# Side-chain edits in a nanobody against a Brachyspira TPR repeat-containing protein

The target is a TPR repeat-containing protein from Brachyspira.

Target sequence: MNNSIDNIKDMFHQADKLFQNKNYSEAKDIYLSILDISKDKYDNIKCFAQIAECSFHKKDFDNTLLYYNKSFDLEAIPDNILRLINICFTLKHFDLTLHYIKLLIETIKKLEHQYNNSSVFLPYYEEAVSFLRILSDNLGNNEAKDYLEKIEK

Starting nanobody, numbered sequentially along the chain: QGQLVESGGGLVQPGGSLRLSCADAGDYFRYSLNAWYRQAPGKERELVARIFSFGLINYADFVKGRFTISRDNAKSTLYLQMNSLKPEDTAMYYCARLDLWSEEPPPFYWGQGTRVTVSA

Computed backbone of the complex, before any changes:
Amino acid sequence: MNNSIDNIKDMFHQADKLFQNKNYSEAKDIYLSILDISKDKYDNIKCFAQIAECSFHKKDFDNTLLYYNKSFDLEAIPDNILRLINICFTLKHFDLTLHYIKLLIETIKKLEHQYNNSSVFLPYYEEAVSFLRILSDNLGNNEAKDYLEKIEK
Amino acid sequence: QGQLVESGGGLVQPGGSLRLSCADAGDYFRYSLNAWYRQAPGKERELVARIFSFGLINYADFVKGRFTISRDNAKSTLYLQMNSLKPEDTAMYYCARLDLWSEEPPPFYWGQGTRVTVSA
């Protein structure tokens, strides 16, 4: 058993290179191996998100969604939520798009309470509202319209 | 722990170009939001450009197509290509990384800044 931080960092480096070279199955195998040995919550969040991205690039939306949700079960990181919003919107899964917009806004609100500078999370709020306006105004989604009015008061 | 080191600032004539670089020694650069901010004397820091971990880019309105943000994950380096520079672009330019990938983060890391001066 090898729990050294240098070993796990080397494994991430190798998997990330494979991912960049579009070797998604090989990258996924290494991310799965990291999950087997790492006790760090954030390592595991990254591995689940990267396995989801491997699945996305292999056009497997079911596993894309499954593994992003596994990542969120540990902790919903704003970048990962926004990425999934983008994927869902691009694939025209608009009910899911709205669902993850709500999760992102709720997550930002929690983080703003935890930190001194709430404006740090403004980029994520702006992107969430941008997608929400498209769903509401351009696509006629009434639930999105109601939610937008609620968060804007 | 990550350190951010800016370079590439200097004195340039209006209409000129500069390329700023920010080397990031931190782990997990690829997974973070990175940004360029600037601060002119007597003013507050303001966003210039940001790039999300998955590649989505936002620019401040004043950029108007003159600047391009990019990142090289293999070199853990953030770039800002600045073209058509104007005197009002004179400022200290800071790179920043938003680090949400640990249990006890300060949420924002700043570089020391690199000075850009645009004058005739």

Nothing here is measured: all structures and effects on binding are a model's predictions.

## 1. D27R, L33I, F54I

In the starting binder, Asp27 in CDR1 forms a salt bridge with target Lys9. Leu33 rests on target Pro123 and Tyr124, and Phe54 in CDR2 on target Leu82 and Arg83. With the three edits, predicted affinity is far lower. The model cannot place this design reliably, so charge reversal and poorer packing are only possible causes.

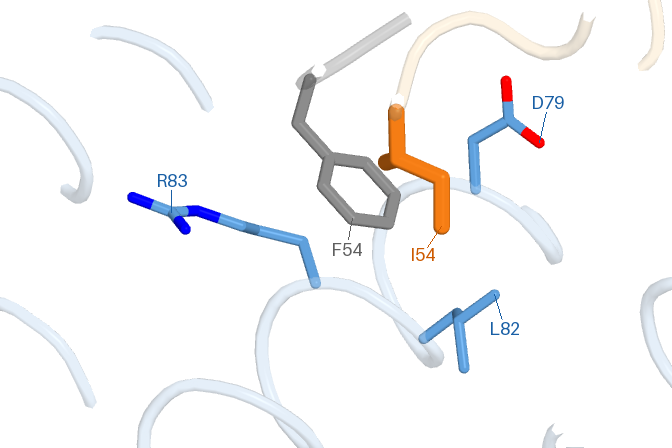
F54I beside target Asp79, Leu82 and Arg83, with the old side chain gray, the new one orange and target residues blue. In every panel, a dashed line is a polar contact in that particular model; a bond that most other predictions lack is treated as absent in the text.

## 2. R30I, S53K, W101A

Binder Arg30 touches target Asp16, Ser53 hydrogen-bonds to target Asp79, and Trp101 in CDR3 lies against target Ile45, Lys46, Ile77 and Asn80. The edits bring a large predicted loss against the starting design. No dependable pose emerges; removing the broad indole ring or crowding the serine's site could each be costly.

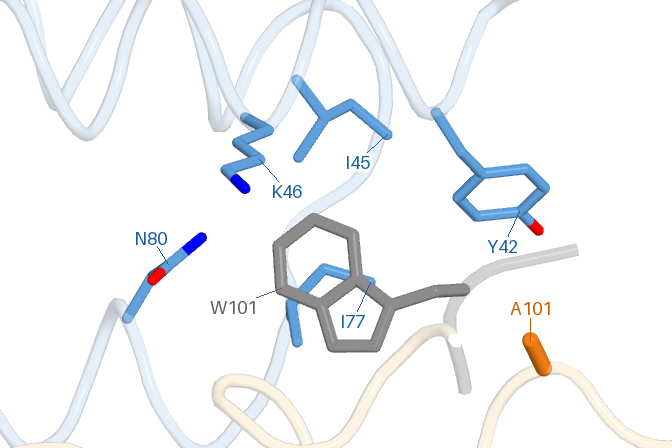
W101A with target Tyr42, Ile45, Lys46, Ile77 and Asn80.

## 3. R30S, E104R

Binder Arg30 contacts target Asp16, while Glu104 in CDR3 has no lasting partner. Computed binding goes up sharply, and this design becomes the running best.

Ser30 makes no persistent contact, but Arg104 lies against target Tyr42 and Tyr115 and forms a salt bridge with Glu75. Binder Phe54, Leu100 and Pro106 also gain contacts, while Glu103 leaves target Tyr42. A long, positive side chain plausibly suits this mix of aromatic rings and a carboxylate, though neither edit is tested alone.

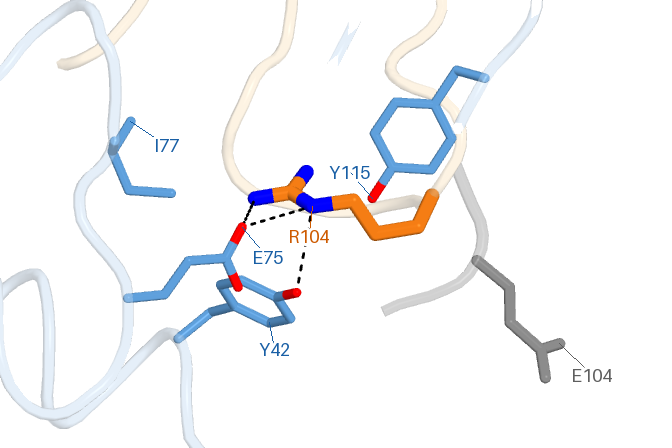
E104R with target Tyr42, Glu75, Ile77 and Tyr115.

## 4. Y31F, L100I

Binder Tyr31 hydrogen-bonds to target Asp16 and touches Lys46; Leu100 in CDR3 spans target Ile77, Pro78, Asp79, Phe121 and Tyr124. Predicted affinity is lower than for the running best. Phe31 touches both partners but lacks the bonding hydroxyl, and Ile100, branched nearer the backbone, misses the two aromatic rings. Either change could account for the decline.

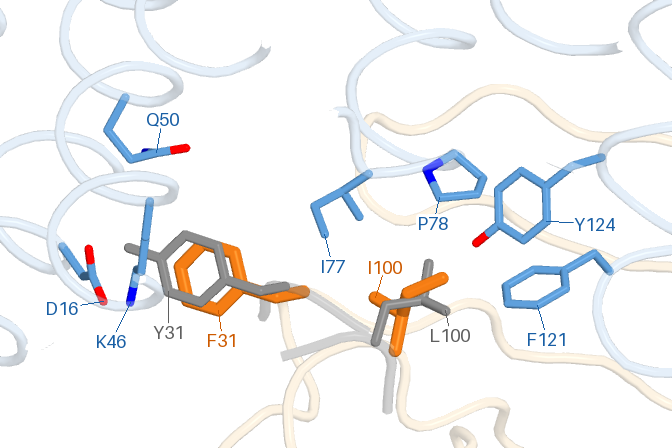
L100I and Y31F with target Asp16, Lys46, Ile77, Pro78, Phe121 and Tyr124.

## 5. L33K, F52M, N58R

Binder Leu33 and Phe52 share target Pro123 and Tyr124. Phe52 also meets target Leu82 and Glu127, the hydrogen-bond partner of binder Asn58. This design is much less likely to bind, by the model. Arg58 makes a salt bridge with Glu127, but Lys33 loses Tyr124, Met52 loses Glu127, and CDR3 contacts thin. The new charge pair apparently cannot repay the disturbed packing.

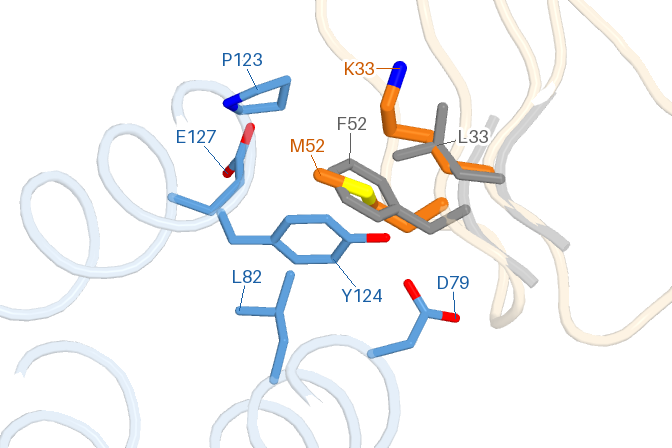
F52M and L33K with target Leu82, Pro123, Tyr124 and Glu127.

## 6. S53T, L56G, F108Y

Binder Ser53 bonds to target Asp79, while Leu56 and Phe108 rest on target Glu127 and Val120, respectively. The edits are predicted to destabilize the complex greatly. Thr53 and Tyr108 keep those partners, but Gly56 has none, and binder Phe54, Leu98 and Leu100 each shed a contact. Glycine may loosen CDR2, or added bulk at the other positions may shift the fit.

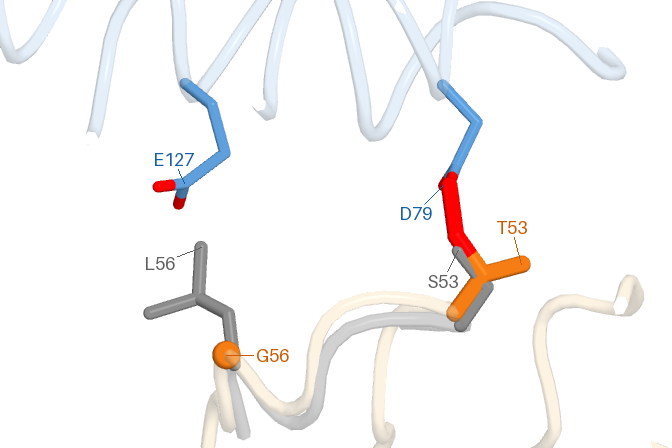
S53T and L56G with target Asp79 and Glu127.

## 7. F52M, F108H

Binder Phe52 sits among target Leu82, Pro123, Tyr124 and Glu127, and Phe108 covers target Val120. Computed binding goes down steeply. Met52 retains only Pro123 and Tyr124, and His108 merely grazes Val120. A flexible chain and a more polar ring probably cover this largely nonpolar surface less well.

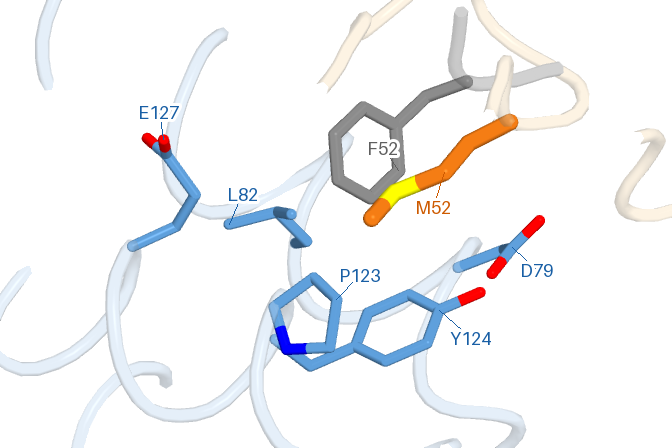
F52M with target Leu82, Pro123, Tyr124 and Glu127.

## 8. N58S, R104K

Binder Asn58 hydrogen-bonds to target Glu127, and Arg104 engages target Tyr42, Glu75 and Tyr115. Predicted affinity is essentially unchanged, and the running best stands. Ser58 preserves the hydrogen bond, while Lys104 keeps the salt bridge and both ring contacts and bonds to Tyr42. Each replacement seems to supply the chemistry of its predecessor.

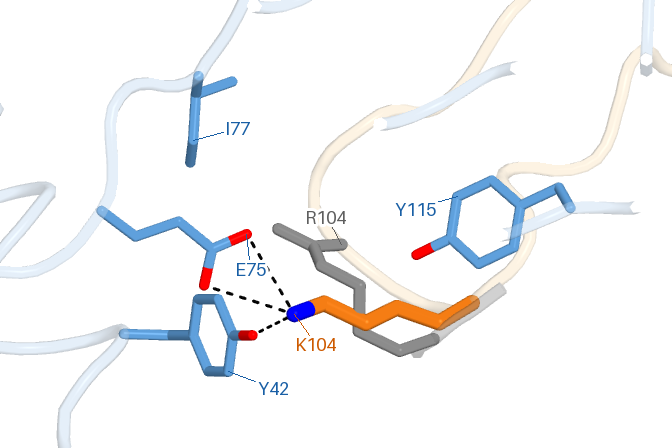
R104K with target Tyr42, Glu75, Ile77 and Tyr115.

## 9. F52L, F54E

Both binder rings touch target Leu82, with Phe52 extending to target Pro123, Tyr124 and Glu127, and Phe54 to target Arg83 and Asn86. The result is a large predicted loss. The modelled placement is uncertain, but any attraction between glutamate and Arg83 presumably fails to offset the removal of two aromatic faces.

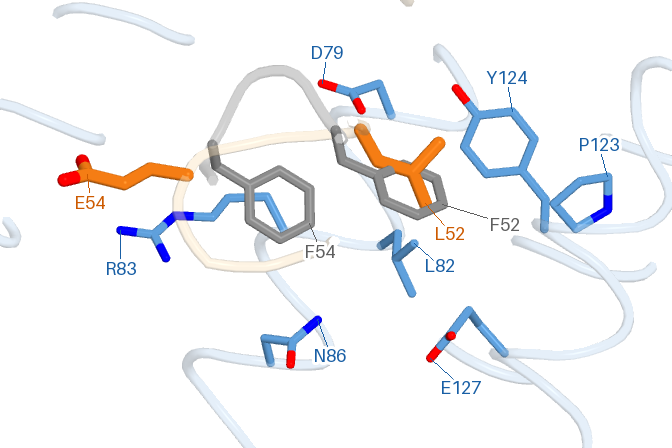
F52L and F54E with target Leu82, Arg83, Asn86, Pro123, Tyr124 and Glu127.

## 10. F52K, N58Y

Binder Phe52 and Asn58 converge on target Glu127, through packing and a hydrogen bond, respectively. Predicted affinity is much lower after the edits. With no trustworthy pose, the cause stays open: lysine may put a charge among the ring's nonpolar neighbours, and tyrosine may be too bulky.

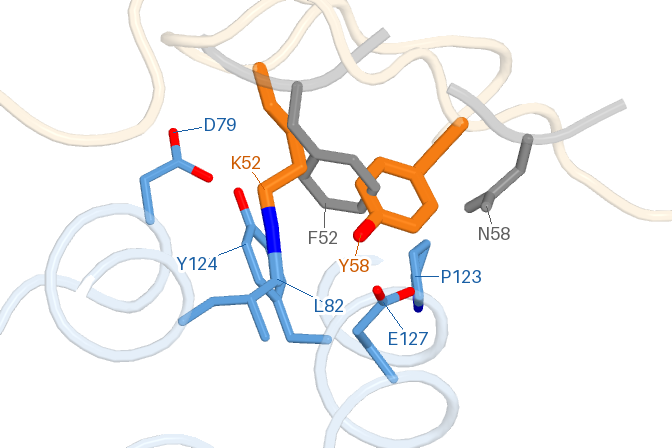
F52K and N58Y with target Leu82, Pro123, Tyr124 and Glu127.

## 11. F52M, F54Y, L98V

Binder Phe52 and Phe54 share target Leu82, and Leu98 in CDR3 touches target Val120 and Tyr124. By the model, the edited design is far less likely to bind. Its contacts cannot be assigned with confidence. Although each edit looks mild, together they may disturb too much of one continuous surface.

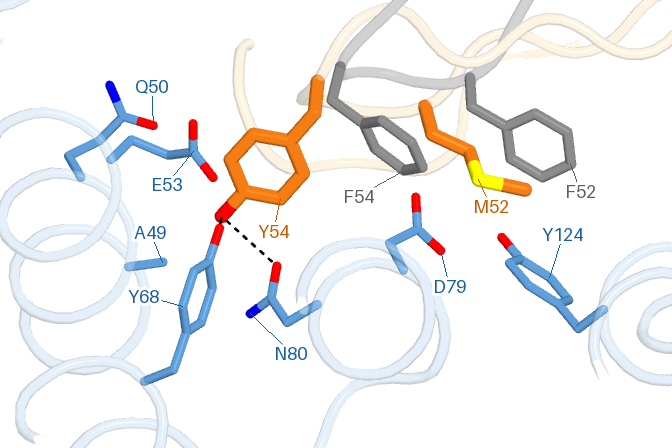
F54Y and F52M with target Gln50, Glu53, Tyr68, Asp79, Asn80 and Tyr124.

## 12. F54W, L100V

Binder Phe54 lies on target Leu82, Arg83 and Asn86, while Leu100 links the target's Ile77–Asp79 stretch to Phe121 and Tyr124. Computed binding goes down. Trp54 trades Asn86 for Asp79, and Val100 reaches only Ile77. As in design 4, a β-branched residue seems to lack leucine's reach, though the larger ring may also contribute.

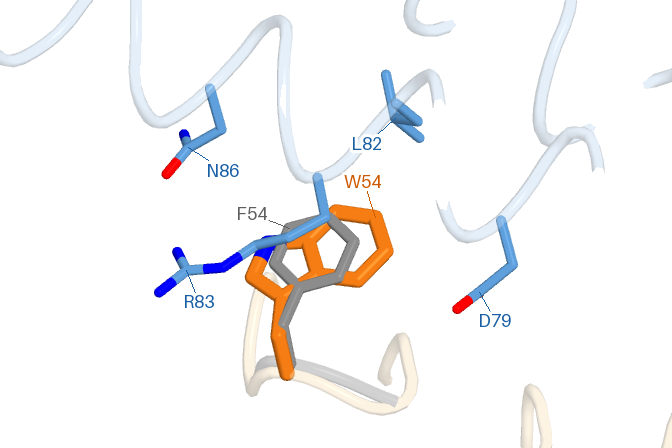
F54W with target Asp79, Leu82, Arg83 and Asn86.

## 13. Y31R, N58S, S102G

Binder Tyr31 contacts target Asp16 and Lys46, Asn58 bonds to target Glu127, and Ser102 has no regular partner. The edits give a predicted gain, and all three pass into the new running best.

Ser58 keeps the hydrogen bond, while neither Arg31 nor Gly102 holds a target contact. Binder Arg50 gains packing against target Glu127, and Leu56 against target Leu82 and Phe131, although Leu98 leaves target Tyr124. CDR2 may settle more closely, but the edited residues' own contacts do not explain the gain.

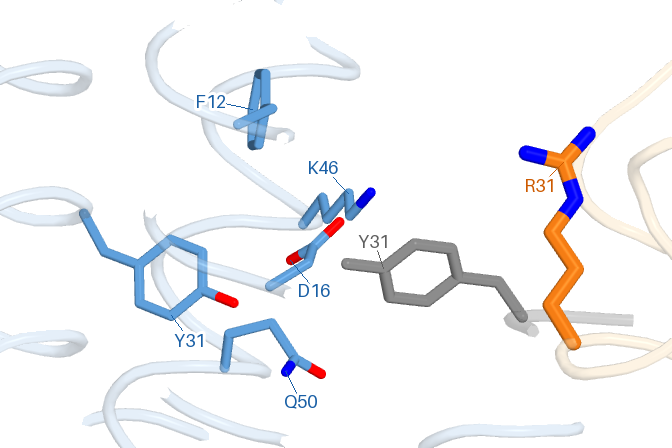
Binder edit Y31R with the target's Phe12, Asp16, Tyr31, Lys46 and Gln50.

## 14. R50Y, P106L, F108S

Binder Arg50 forms salt bridges with target Glu126 and Glu127 and bonds to the Pro123 backbone. Binder Pro106 covers target Val120 and Phe121, and Phe108 covers target Val120 and Pro123. Predicted affinity is far lower than for the new running best. Tyr50 hydrogen-bonds to Glu127 but cannot pair charges, Leu106 touches target Tyr115 instead, and Ser108 keeps only Val120. Lost salt bridges and reduced nonpolar cover probably both matter.

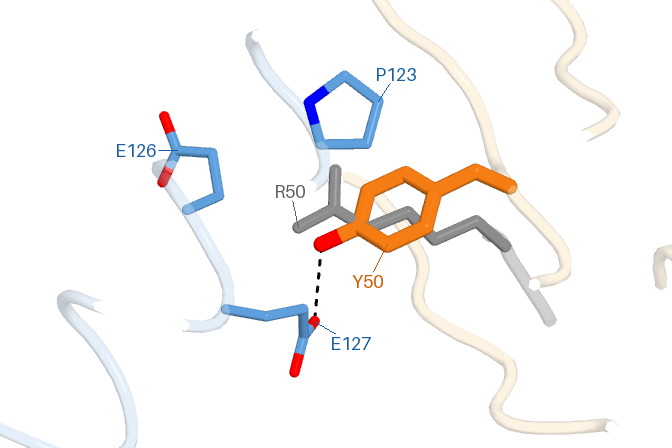
R50Y with target Pro123, Glu126 and Glu127.

## 15. E103D, R104E

Binder Glu103 has no stable contact, whereas Arg104 pairs with target Glu75 beside Tyr42 and Tyr115. A large predicted loss follows. The model finds no convincing pose, but repulsion from Glu75 is a reasonable inference, consistent with the tolerance of lysine in design 8.

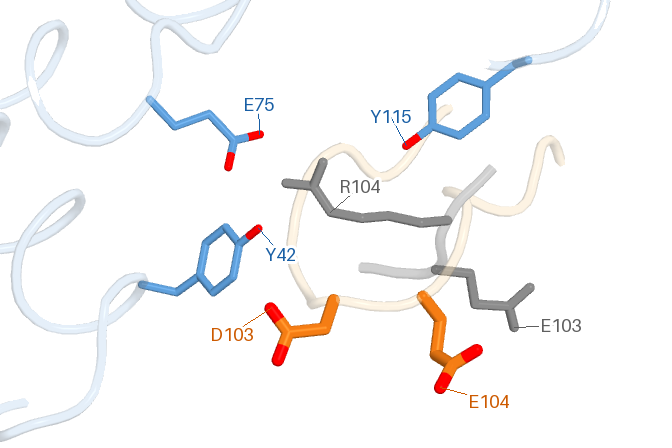
R104E and E103D, overlaid on the earlier design's pose, with target Tyr42, Glu75 and Tyr115.

## 16. S53H, F54A, W101T

Binder Ser53 bonds to target Asp79, Phe54 covers target Leu82, Arg83 and Asn86, and Trp101 covers target Ile45, Lys46, Ile77 and Asn80. The edits are predicted to destabilize the complex severely. No reliable structure results; stripping large rings from two loops probably removes too much contact surface, and histidine may crowd Asp79.

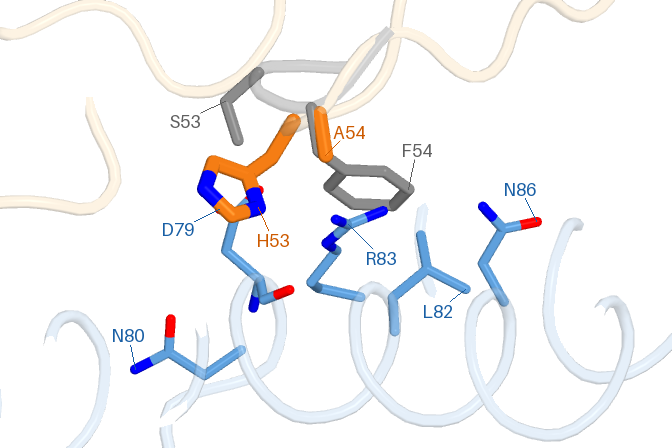
F54A and S53H, overlaid on the earlier design's pose, with target Asp79, Leu82, Arg83 and Asn86.

## 17. F52M, W101F

Binder Phe52 touches target Leu82, Pro123, Tyr124 and Glu127, and Trp101 occupies the patch around target Ile45 and Lys46. Predicted affinity is lower. Met52 again loses Glu127, while Phe101 exchanges Lys46 for target Asp79. Retained hydrophobic character may limit the damage, and the larger losses in other F52M designs probably owe something to their accompanying edits.

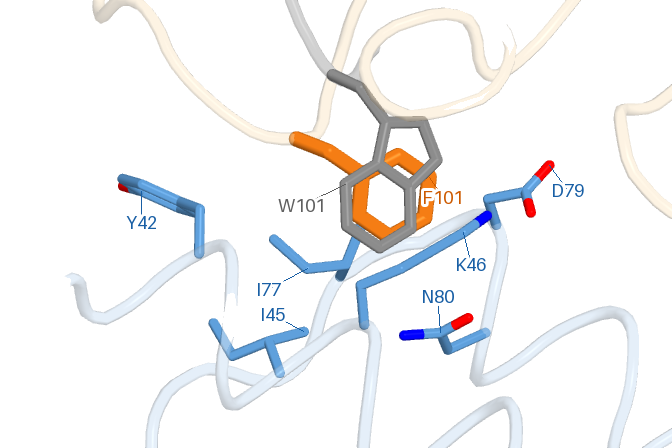
W101F with target Ile45, Lys46, Ile77, Asp79 and Asn80.

## 18. F52Y, F54R, R104G

Binder Phe52 and Phe54 cover the surface around target Leu82, and Arg104 holds target Tyr42, Glu75 and Tyr115. Computed binding goes down by a wide margin. Tyr52 keeps its packing and adds hydrogen bonds to target Glu127 and the Pro123 backbone. Arg54 bonds to target Gln50 and Asn80 but leaves Leu82 and Asn86, and Gly104 offers only a backbone bond to Tyr115. The new hydrogen bonds apparently cannot replace the lost packing and salt bridge.

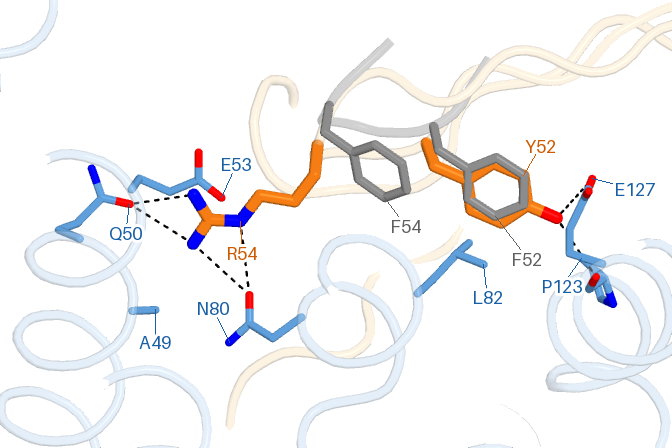
F52Y and F54R with target Gln50, Asn80, Leu82, Pro123 and Glu127.

## The final design

Design 13 is the best overall. It carries R30S, Y31R, N58S, S102G and E104R, has a confidently modelled interface, and has far higher predicted affinity than the starting nanobody.

Final sequence: QGQLVESGGGLVQPGGSLRLSCADAGDYFSRSLNAWYRQAPGKERELVARIFSFGLISYADFVKGRFTISRDNAKSTLYLQMNSLKPEDTAMYYCARLDLWGERPPPFYWGQGTRVTVSA

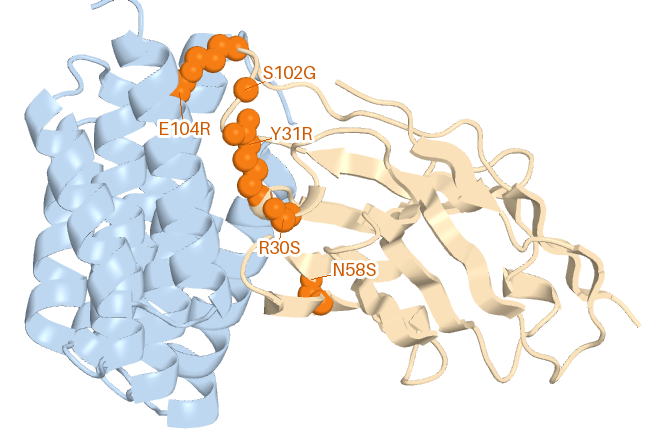
The final complex, with the target pale blue, the binder pale orange and side chains that differ from the start as orange spheres.

## What the target wants from a binder

The predictions favor a hydrophobic interface built mainly from CDR2 and CDR3, though grouped edits make each preference an inference. They favor aromatic rings at binder positions 52 and 54 around target Leu82, tryptophan at 101 against target Ile45 and Ile77, and leucine at 100 to reach target Phe121 and Tyr124. Binder Leu33, Leu56, Leu98, Pro106 and Phe108 extend this nonpolar cover.

The target's acidic residues appear to want complementary partners: binder Arg50 for Glu126 and Glu127, arginine or lysine at 104 for Glu75, and small hydrogen-bonding side chains at 53 and 58 for Asp79 and Glu127. Direct contacts from binder positions 30 and 31 seem dispensable.

The predictions disfavor an acid or glycine at 104, β-branching at 100, a nonaromatic residue at 52, and small or charged replacements for the hydrophobic residues, even when these offer new polar bonds.